# Fitting a Minibinder to a DinB-like Domain

This site mixes greasy leucines and tryptophans with charged arginines, lysines and glutamates. A binder has to cover the hydrophobic surface while offering partners to the polar groups it takes away from water. The target is a bacterial DinB-like domain-containing protein, and the binder is a helical protein of 75 residues.

Target sequence: MGAEEVVSSLVGFPPDDLPRRAFPGKWSAAEVVHHLADSEMISAIRLRRLIAEPRPVIHGYDQEAFATRLRYAGRDIQPALDALRSARATTVQLLRGMSEEEWSAAGWHTEIGLYTAERWLEIYAKHAHAHAEQIRWLRAALKNG

Starting binder: MYTREELIDLYDDESDDRYEKIDEALEEGVKGPEPNALLLKIMDIADVEDGFDEESMEEYDELLDELAELVEENR

In silico complex, binder last:
Amino acid sequence: MGAEEVVSSLVGFPPDDLPRRAFPGKWSAAEVVHHLADSEMISAIRLRRLIAEPRPVIHGYDQEAFATRLRYAGRDIQPALDALRSARATTVQLLRGMSEEEWSAAGWHTEIGLYTAERWLEIYAKHAHAHAEQIRWLRAALKNG
Amino acid sequence: MYTREELIDLYDDESDDRYEKIDEALEEGVKGPEPNALLLKIMDIADVEDGFDEESMEEYDELLDELAELVEENR
């Protein structure tokens, strides 16, 4: 699973470094992991609503407000990794069985407009990989600093 | 560009040759400011999430190609 790329990126990451921001204005590894978990739970429900509901309204969310107000930097990451893994596993079961009609299922995103299951896939197929690369980069930056 | 099936596989846990090259380079230690600048751009596009439109997806793929080539050149 793409979740295992995230887990792999954390192998050997010193625990004391997880909440440290290596670059000004960029999240720490702990913040990235908690973001991934919340984004995965949100995206998992979005896909389900696109398939199961007629023309759902999809709301955006403020990622920085989530990171700050839900204390991403201060919480143990293991429950977030468990949530990411589990939400993704059950979502894959849906993706592998979807019909062409379901792939064109559409809702309305309050900020970006038309939002289909196809659009959902284009976003979320890459999301965990990009953040796993981010985590590897943060590890390298902190190791050298 | 990914097909739908390739995107499902990428979501499910298949890796892409570009990610594999980048991962190997990052574990060995990427040198120079150019790879870091490309990584920052890629992450900024991916962070947008809901704003990840068709133009941004095309740019993401191009930057990923460029980064994979650059890390191989600098090994």
């Amino acid at each position: 699973m793409g979740a295992e790329e995230v887990v792999s990126s954390l192998v050997g990451f010193p625990p004391d470094d997880l909440p440290r921001r290596a670059f000004p204005g960029k999240w720490s590894a702990a913040e990235v992991v908690h973001h991934l978990a919340d984004s995965e739970m949100i995206s998992a429900i979005r896909l389900r609503r696109l398939i199961a509901e007629p023309r759902p309204v999809i709301h955006g969310y403020d990622q920085e407000a989530f990171a700050t107000r839900l204390r991403y930097a201060g919480r143990d990451i293991q429950p977030a990794l468990d949530a990411l893994r589990s939400a993704r596993a059950t979502t894959v079961q849906l993706l592998r069985g979807m019909s062409e009609e379901e792939w064109s299922a559409a809702g309305w995103h309050t900020e970006i407009g038309l939002y289909t299951a196809e659009r959902w896939l284009e976003i979320y197929a890459k999301h965990a990989h990009a953040h796993a690369e981010q985590i590897r980069w943060l590890r390298a930056a902190l190791k050298n600093g | 560009m990914y097909t739908r099936e390739e995107l499902i596989d990428l979501y499910d846990d298949e890796s892409d040759d570009r990610y594999e090259k980048i991962d190997e380079a990052l574990e060995e230690g990427v040198k120079g400011p150019e790879p870091n600048a490309l990584l920052l751009k890629i992450m900024d596009i991916a962070d947008v999430e809901d704003g990840f439109d068709e133009e941004s997806m095309e740019e993401y793929d191009e930057l990923l190609d460029e980064l994979a080539e650059l890390v191989e050149e600098n090994r």

Every structure and binding effect described here is a computational prediction, not a measurement. Mutations are always in the binder, and each variant is built on and compared with the running best, initially the starting binder.

## Leu7Glu, Ile22Val, Leu26Tyr, Glu49Asp

Problem: Is the effect of these mutations on affinity enhancing, neutral or detrimental?

Solution: Strongly detrimental, as predicted here. Leu7 originally rests against target Leu121, Glu122 and Ala125, Ile22 grazes target Glu133, and Leu26 meets target Arg136 and Trp137. Glu49 hydrogen-bonds to target Ser39, Tyr61 and Tyr124. The variant has no reliable bound model, so burying a charge at 7 and shortening the acid at 49 are only possible causes.

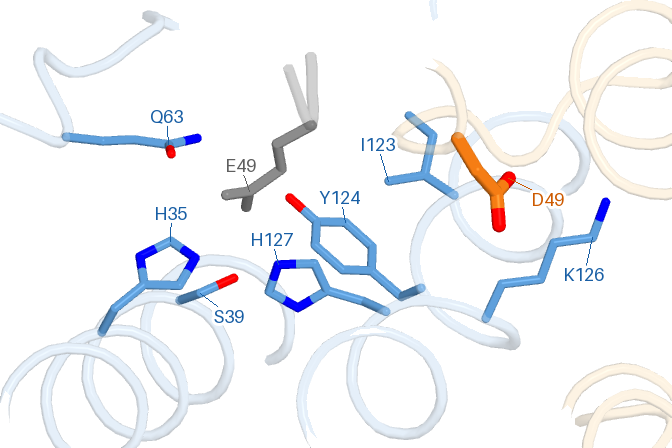
Glu49Asp overlaid on the earlier pose, with the old side chain gray, the new one orange and target residues, including Ser39 and Tyr124, blue. Dashes in these pictures mark polar contacts in a single prediction; the text counts only contacts that most of the models share.

## Arg4Tyr, Ile8Val, Asp12Ser, Leu26Pro

Problem: Keep or toss this set, binding-wise?

Solution: Toss; predicted binding worsens greatly. In helix 1 of the running best, Arg4 pairs with target Glu100 and Glu118, Ile8 meets target Trp103, and Asp12 pairs with target Arg96. The variant cannot be placed with confidence. Lost charges, reduced packing and a proline disturbing helix 2 could all contribute.

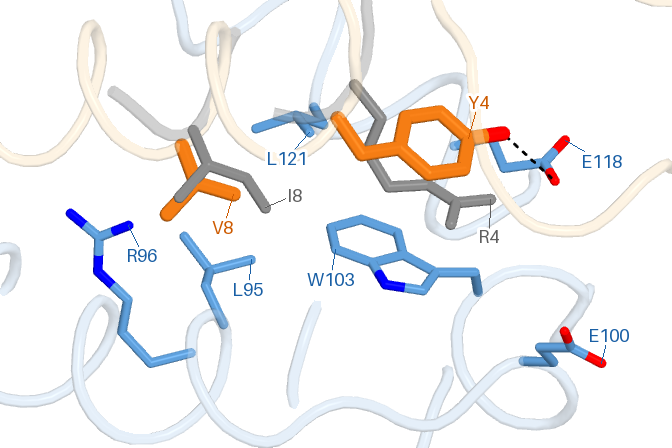
Ile8Val and Arg4Tyr with target Glu100, Trp103, Glu118 and Leu121.

## Ile8Asp

Problem: So if I introduce Ile8Asp, does binding go down?

Solution: Yes, computed binding drops sharply. Ile8 lies against target Arg96, Trp103 and Leu121, and with aspartate no convincing complex emerges. This largely greasy patch probably cannot repay the cost of stripping water from a carboxylate.

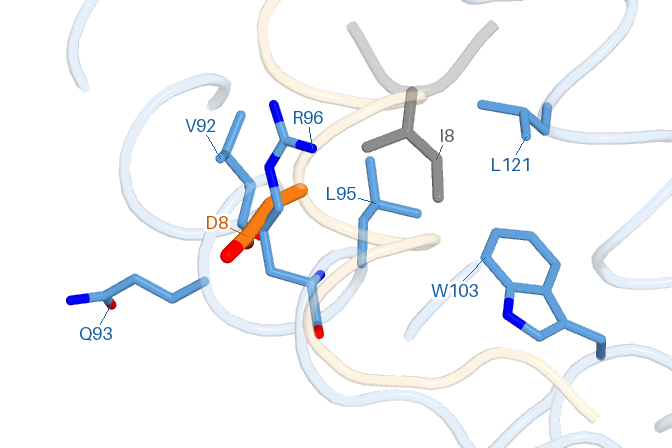
Ile8Asp overlaid on the earlier pose, with target Arg96, Trp103 and Leu121.

## Glu5Leu, Leu7Gln, Tyr19Asn, Phe52Leu

Problem: If these were the only differences from the running best, would binding remain the same?

Solution: No, it is predicted to decrease. Leu5 loses a salt bridge to target Arg96, and Gln7 retains only target Leu121. Leu52 gives up the phenylalanine's packing against target Ile123 and Lys126. Asn19 hydrogen-bonds to target Glu133 but leaves His129. Reduced packing is a plausible cause, though the whole binder also shifts.

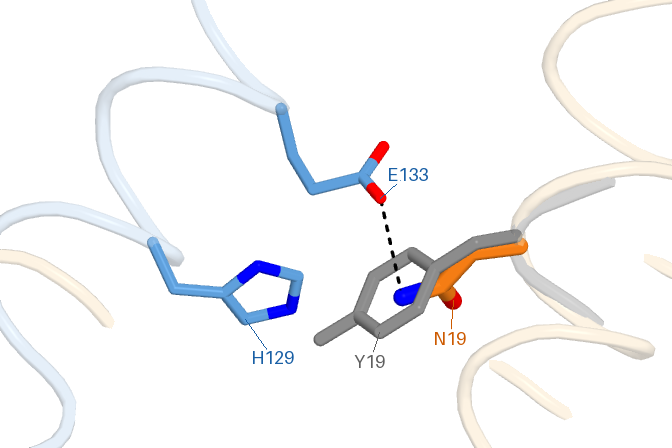
Tyr19Asn with target His129 and Glu133, the old binder overlaid on the new pose.

## Tyr11Phe, Leu26Val, Glu27Arg, Leu40Glu

Problem: Classify their effect on affinity: enhancing, neutral or detrimental?

Solution: Detrimental, in the model. Phe11 keeps the tyrosine's packing, including against target Trp120 and Tyr124, but lacks the hydroxyl to bond with target Glu40 and loses a backbone bond to target Gly2. Val26 no longer reaches target Trp137, while Glu40 puts a charge against that ring. Arg27 finds no lasting partner. No single cause is isolated.

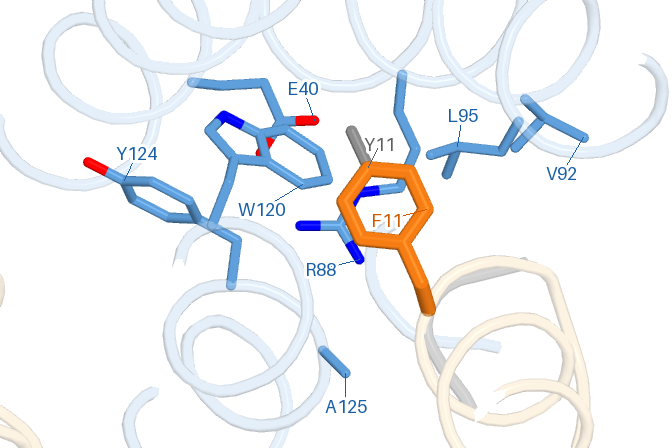
Tyr11Phe with target Glu40, Arg88, Trp120 and Tyr124.

## Tyr2Gln, Asp9Arg, Tyr19Glu

Problem: For binding, are these mutations to keep or to toss?

Solution: Keep; predicted binding improves, and all three enter the running best. Near the N-terminus, Gln2 replaces packing against target Lys126 with a hydrogen bond. In helix 2, Glu19 gains a hydrogen bond to target His129. These bonds may outweigh placing Glu19 near target Glu5 and Glu133 and losing Asp9's salt bridge to target Arg96.

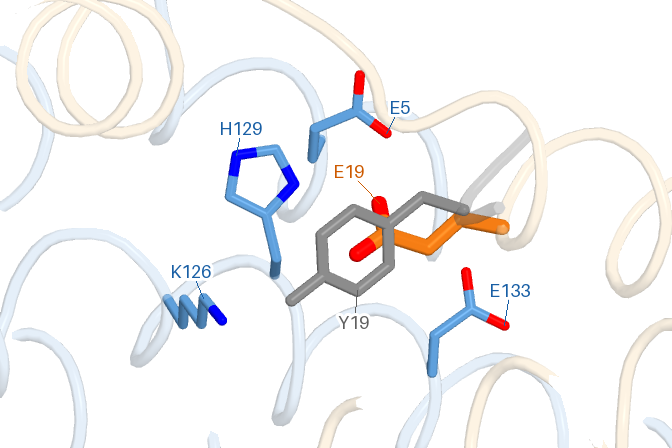
Tyr19Glu with target Glu5, Lys126, His129 and Glu133.

## Ile22Ser

Problem: If I introduce Ile22Ser, does binding go down?

Solution: Yes, it is predicted to drop steeply. Ile22 only brushes target Glu133, and the variant gives no dependable complex, so the contacts do not explain the loss. The isoleucine may support the binder's own fold.

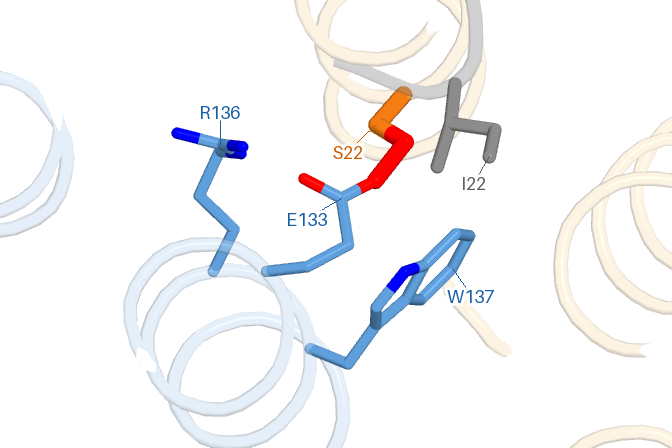
Ile22Ser with target Glu133, Arg136 and Trp137.

## Glu14Tyr, Asp47Asn, Asp53Ser

Problem: With only these differences from the running best, would binding stay the same?

Solution: No, modelled binding decreases. Tyr14 loses a backbone hydrogen bond with target His129, and Asn47, in helix 3, loses one with target Gln63. Position 53 only skims target Arg119 before and after. The missing bonds may matter, but their effects cannot be separated.

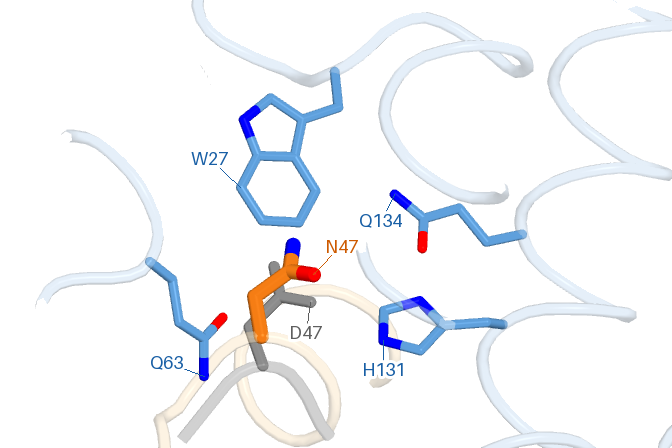
Asp47Asn with target Trp27, Gln63, His131 and Gln134.

## Arg4Ile, Leu10Thr, Asn36Met, Phe52Gly

Problem: Is this combination enhancing, neutral or detrimental for affinity?

Solution: The prediction is strongly detrimental. In the running best, Arg4 pairs with target Glu100 and Glu118, Leu10 has a backbone bond with target His129, Asn36 meets target Trp137, and Phe52 meets target Ile123. No trustworthy pose remains. Removing the arginine's charge and the phenylalanine's ring could each be costly.

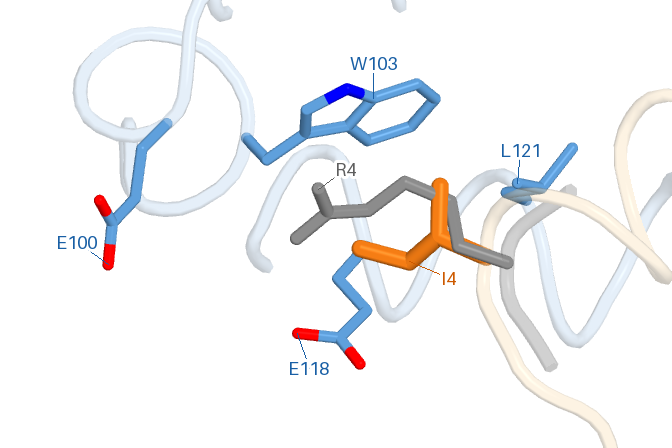
Arg4Ile with target Glu100, Trp103 and Glu118.

## Glu14Val, Pro35Gly, Leu39Ile

Problem: Keep or toss, binding-wise?

Solution: Toss; expected binding is much worse. Val14 loses the backbone bond with target His129, although Ile39 retains target Trp137 and adds Phe23. Position 35 has no stable target contact in either form. The contacts hardly account for so large a loss; glycine might loosen helix 3.

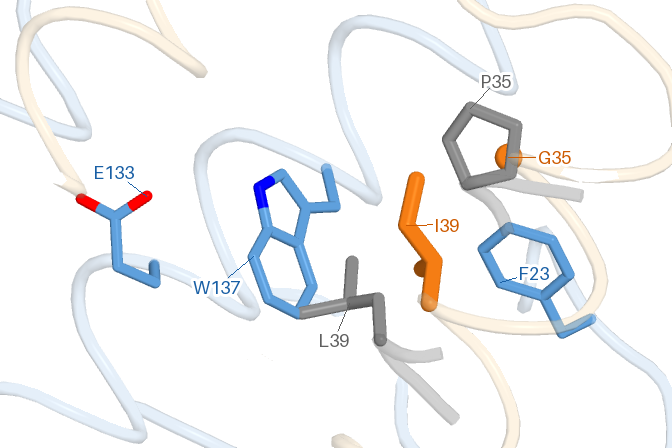
Leu39Ile and Pro35Gly with target Phe23, Glu133 and Trp137.

## Ile8Leu, Glu14Tyr, Lys31Phe, Glu54Gly

Problem: So if I introduce these four, does binding go down?

Solution: No, predicted binding rises greatly, and all four join the running best. Leu8 keeps target Trp103 and Leu121 while exchanging Arg96 for Leu95. In the loops, Tyr14 trades a backbone bond for packing against target Lys126 and His129, and Phe31 covers target Ala140, Ala141 and Asn144, where lysine scarcely made contact. Gly54 merely grazes target Glu122.

Better hydrophobic coverage probably helps, but the credit belongs to the set. Glu14Tyr also appears in an earlier losing variant, where its ring makes little contact.

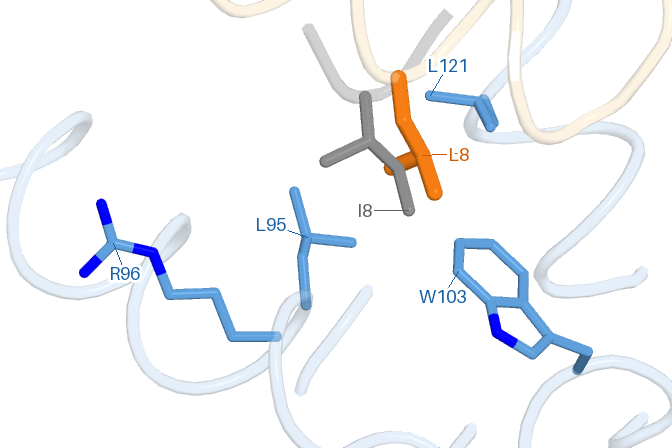
Ile8Leu with target Leu95, Arg96, Trp103 and Leu121.

## Glu49Lys

Problem: If Glu49Lys were the only difference from the running best, would binding remain the same?

Solution: No, a large decrease is predicted. From its loop, Glu49 hydrogen-bonds to target Ser39, Tyr61 and Tyr124, whereas lysine manages only slight contact with target Gln63. These hydroxyl groups appear to need an acceptor, which lysine's ammonium group cannot supply.

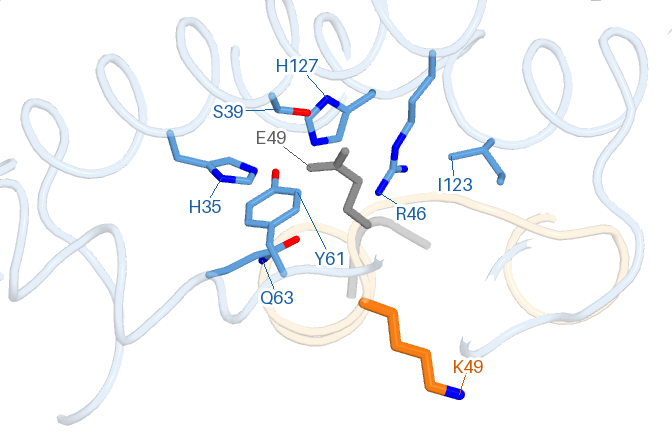
Glu49Lys with target Ser39, Arg46, Tyr61 and Gln63.

## Asp53Ser

Problem: Classify the effect of Asp53Ser on affinity: enhancing, neutral or detrimental?

Solution: Strongly detrimental, by computation. In this running best, loop residue Asp53 forms a salt bridge with target Arg119. Serine still touches the arginine but cannot pair with its charge, and helix 2 also loses contacts with target Trp137. The earlier set containing Asp53Ser had no such bridge to lose, which may explain its milder decline.

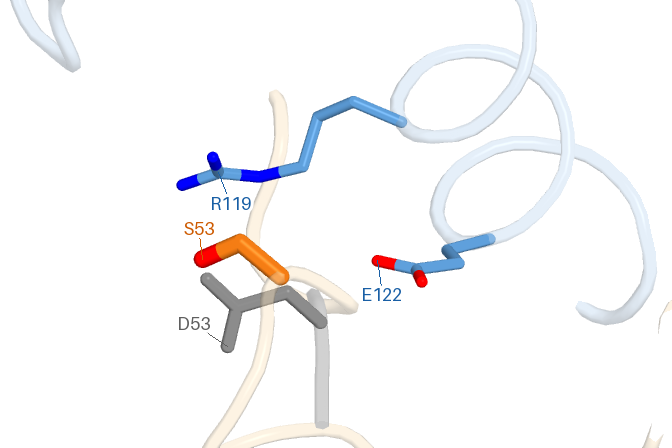
Asp53Ser with target Arg119 and Glu122.

## Ile42Leu

Problem: Ile42Leu: keep or toss, binding-wise?

Solution: Keep; modelled binding improves, making this the running best. Both isomers lie against target Trp137 from helix 3, and some contacts elsewhere disappear, so the contacts leave the gain unexplained. Leucine's shape or greater preference for helices may help.

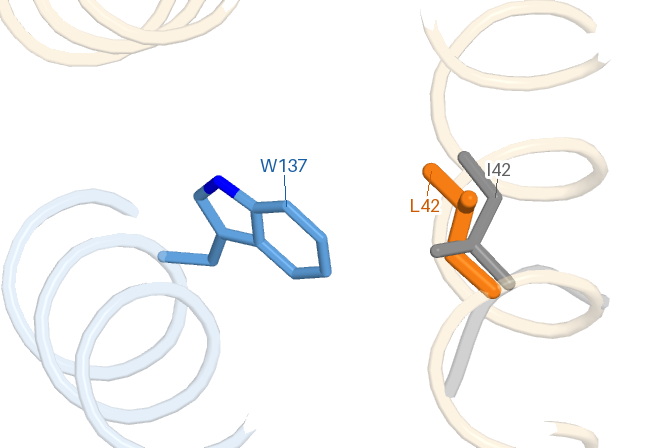
Ile42Leu with target Trp137.

## Phe31His, Leu40Gln, Asp61Val, Leu64Met

Problem: If I introduce this set, does binding go down?

Solution: Yes, predicted binding falls a long way. His31 retains target Asn144 but leaves Ala140 and Ala141. Gln40 moves from target Phe23 and Lys26 to Trp137. Positions 61 and 64, in helix 4, have little or no target contact either way. More polar side chains at 31 and 40 plausibly weaken hydrophobic packing.

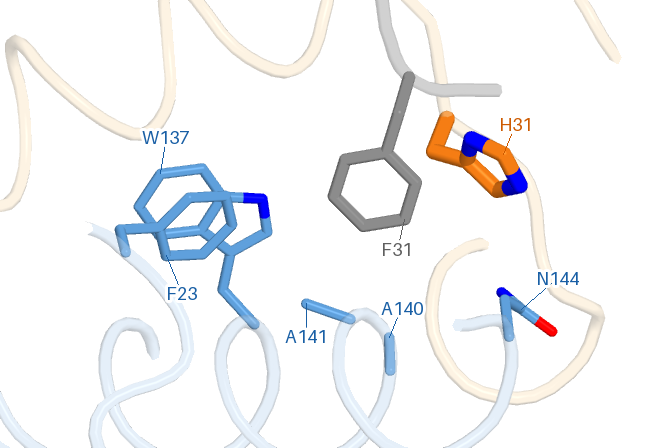
Phe31His with target Ala140, Ala141 and Asn144.

## Leu26Val

Problem: With Leu26Val as the only difference, would binding remain the same?

Solution: No, it is expected to decrease greatly. Valine keeps the backbone bond with target Asn144 but meets target Ala140 instead of Trp137. Far away, binder Glu49 gains a salt bridge to target Arg46 but loses its bonds to target Ser39 and Tyr61. Leucine's longer reach may help seat the whole binder.

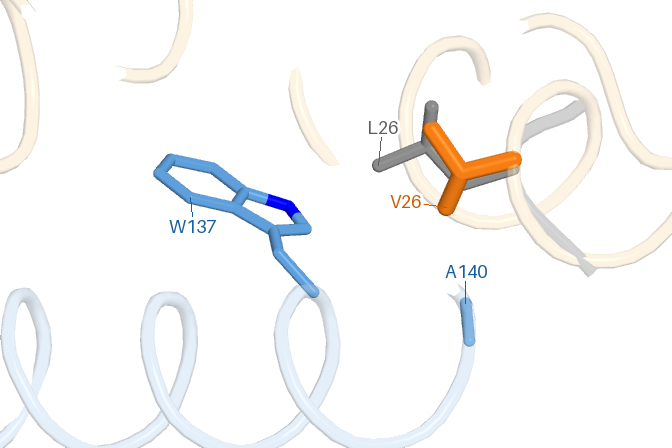
Leu26Val with target Trp137 and Ala140.

## What this target wants from a binder

The overall best is the Ile42Leu variant, which also carries Tyr2Gln, Ile8Leu, Asp9Arg, Glu14Tyr, Tyr19Glu, Lys31Phe and Glu54Gly. It is predicted to bind far better than the starting binder, with a confidently modelled interface.

Final sequence: MQTREELLRLYDDYSDDREEKIDEALEEGVFGPEPNALLLKLMDIADVEDGFDGESMEEYDELLDELAELVEENR

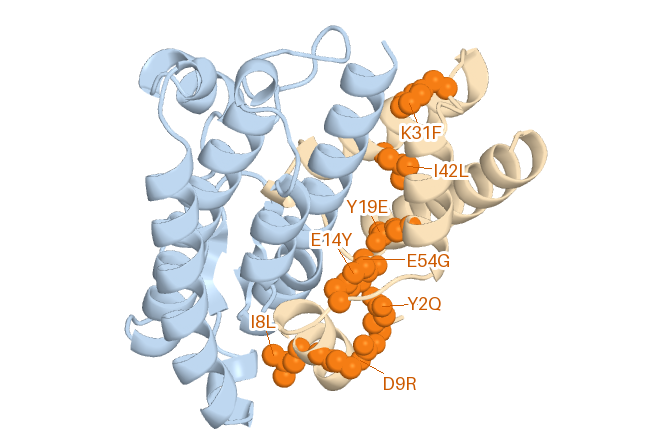
The whole final complex, with the target pale blue, the binder pale orange and side chains that differ from the start as orange spheres.

The predictions favor two hydrophobic anchors. In helix 1, Leu7 and Leu8 cover the target patch around Trp103 and Leu121, while Tyr11 packs broadly and hydrogen-bonds to target Glu40. In helices 2 and 3, Leu26, Leu39, Leu42 and Met43 gather around target Trp137. Aromatic loop residues at 14 and 31 extend the coverage, though their support comes from combined mutations.

They also favor matched polar groups: glutamate at 49 for the target's hydroxyl cluster, aspartate at 53 for target Arg119 and, less directly tested, arginine at 4 for target Glu100 and Glu118.

They argue against an acid at 8, a positive charge at 49, removing the charge at 53, shortening Leu26, and swapping Ile22 for a small polar residue, even though it makes little contact with the target.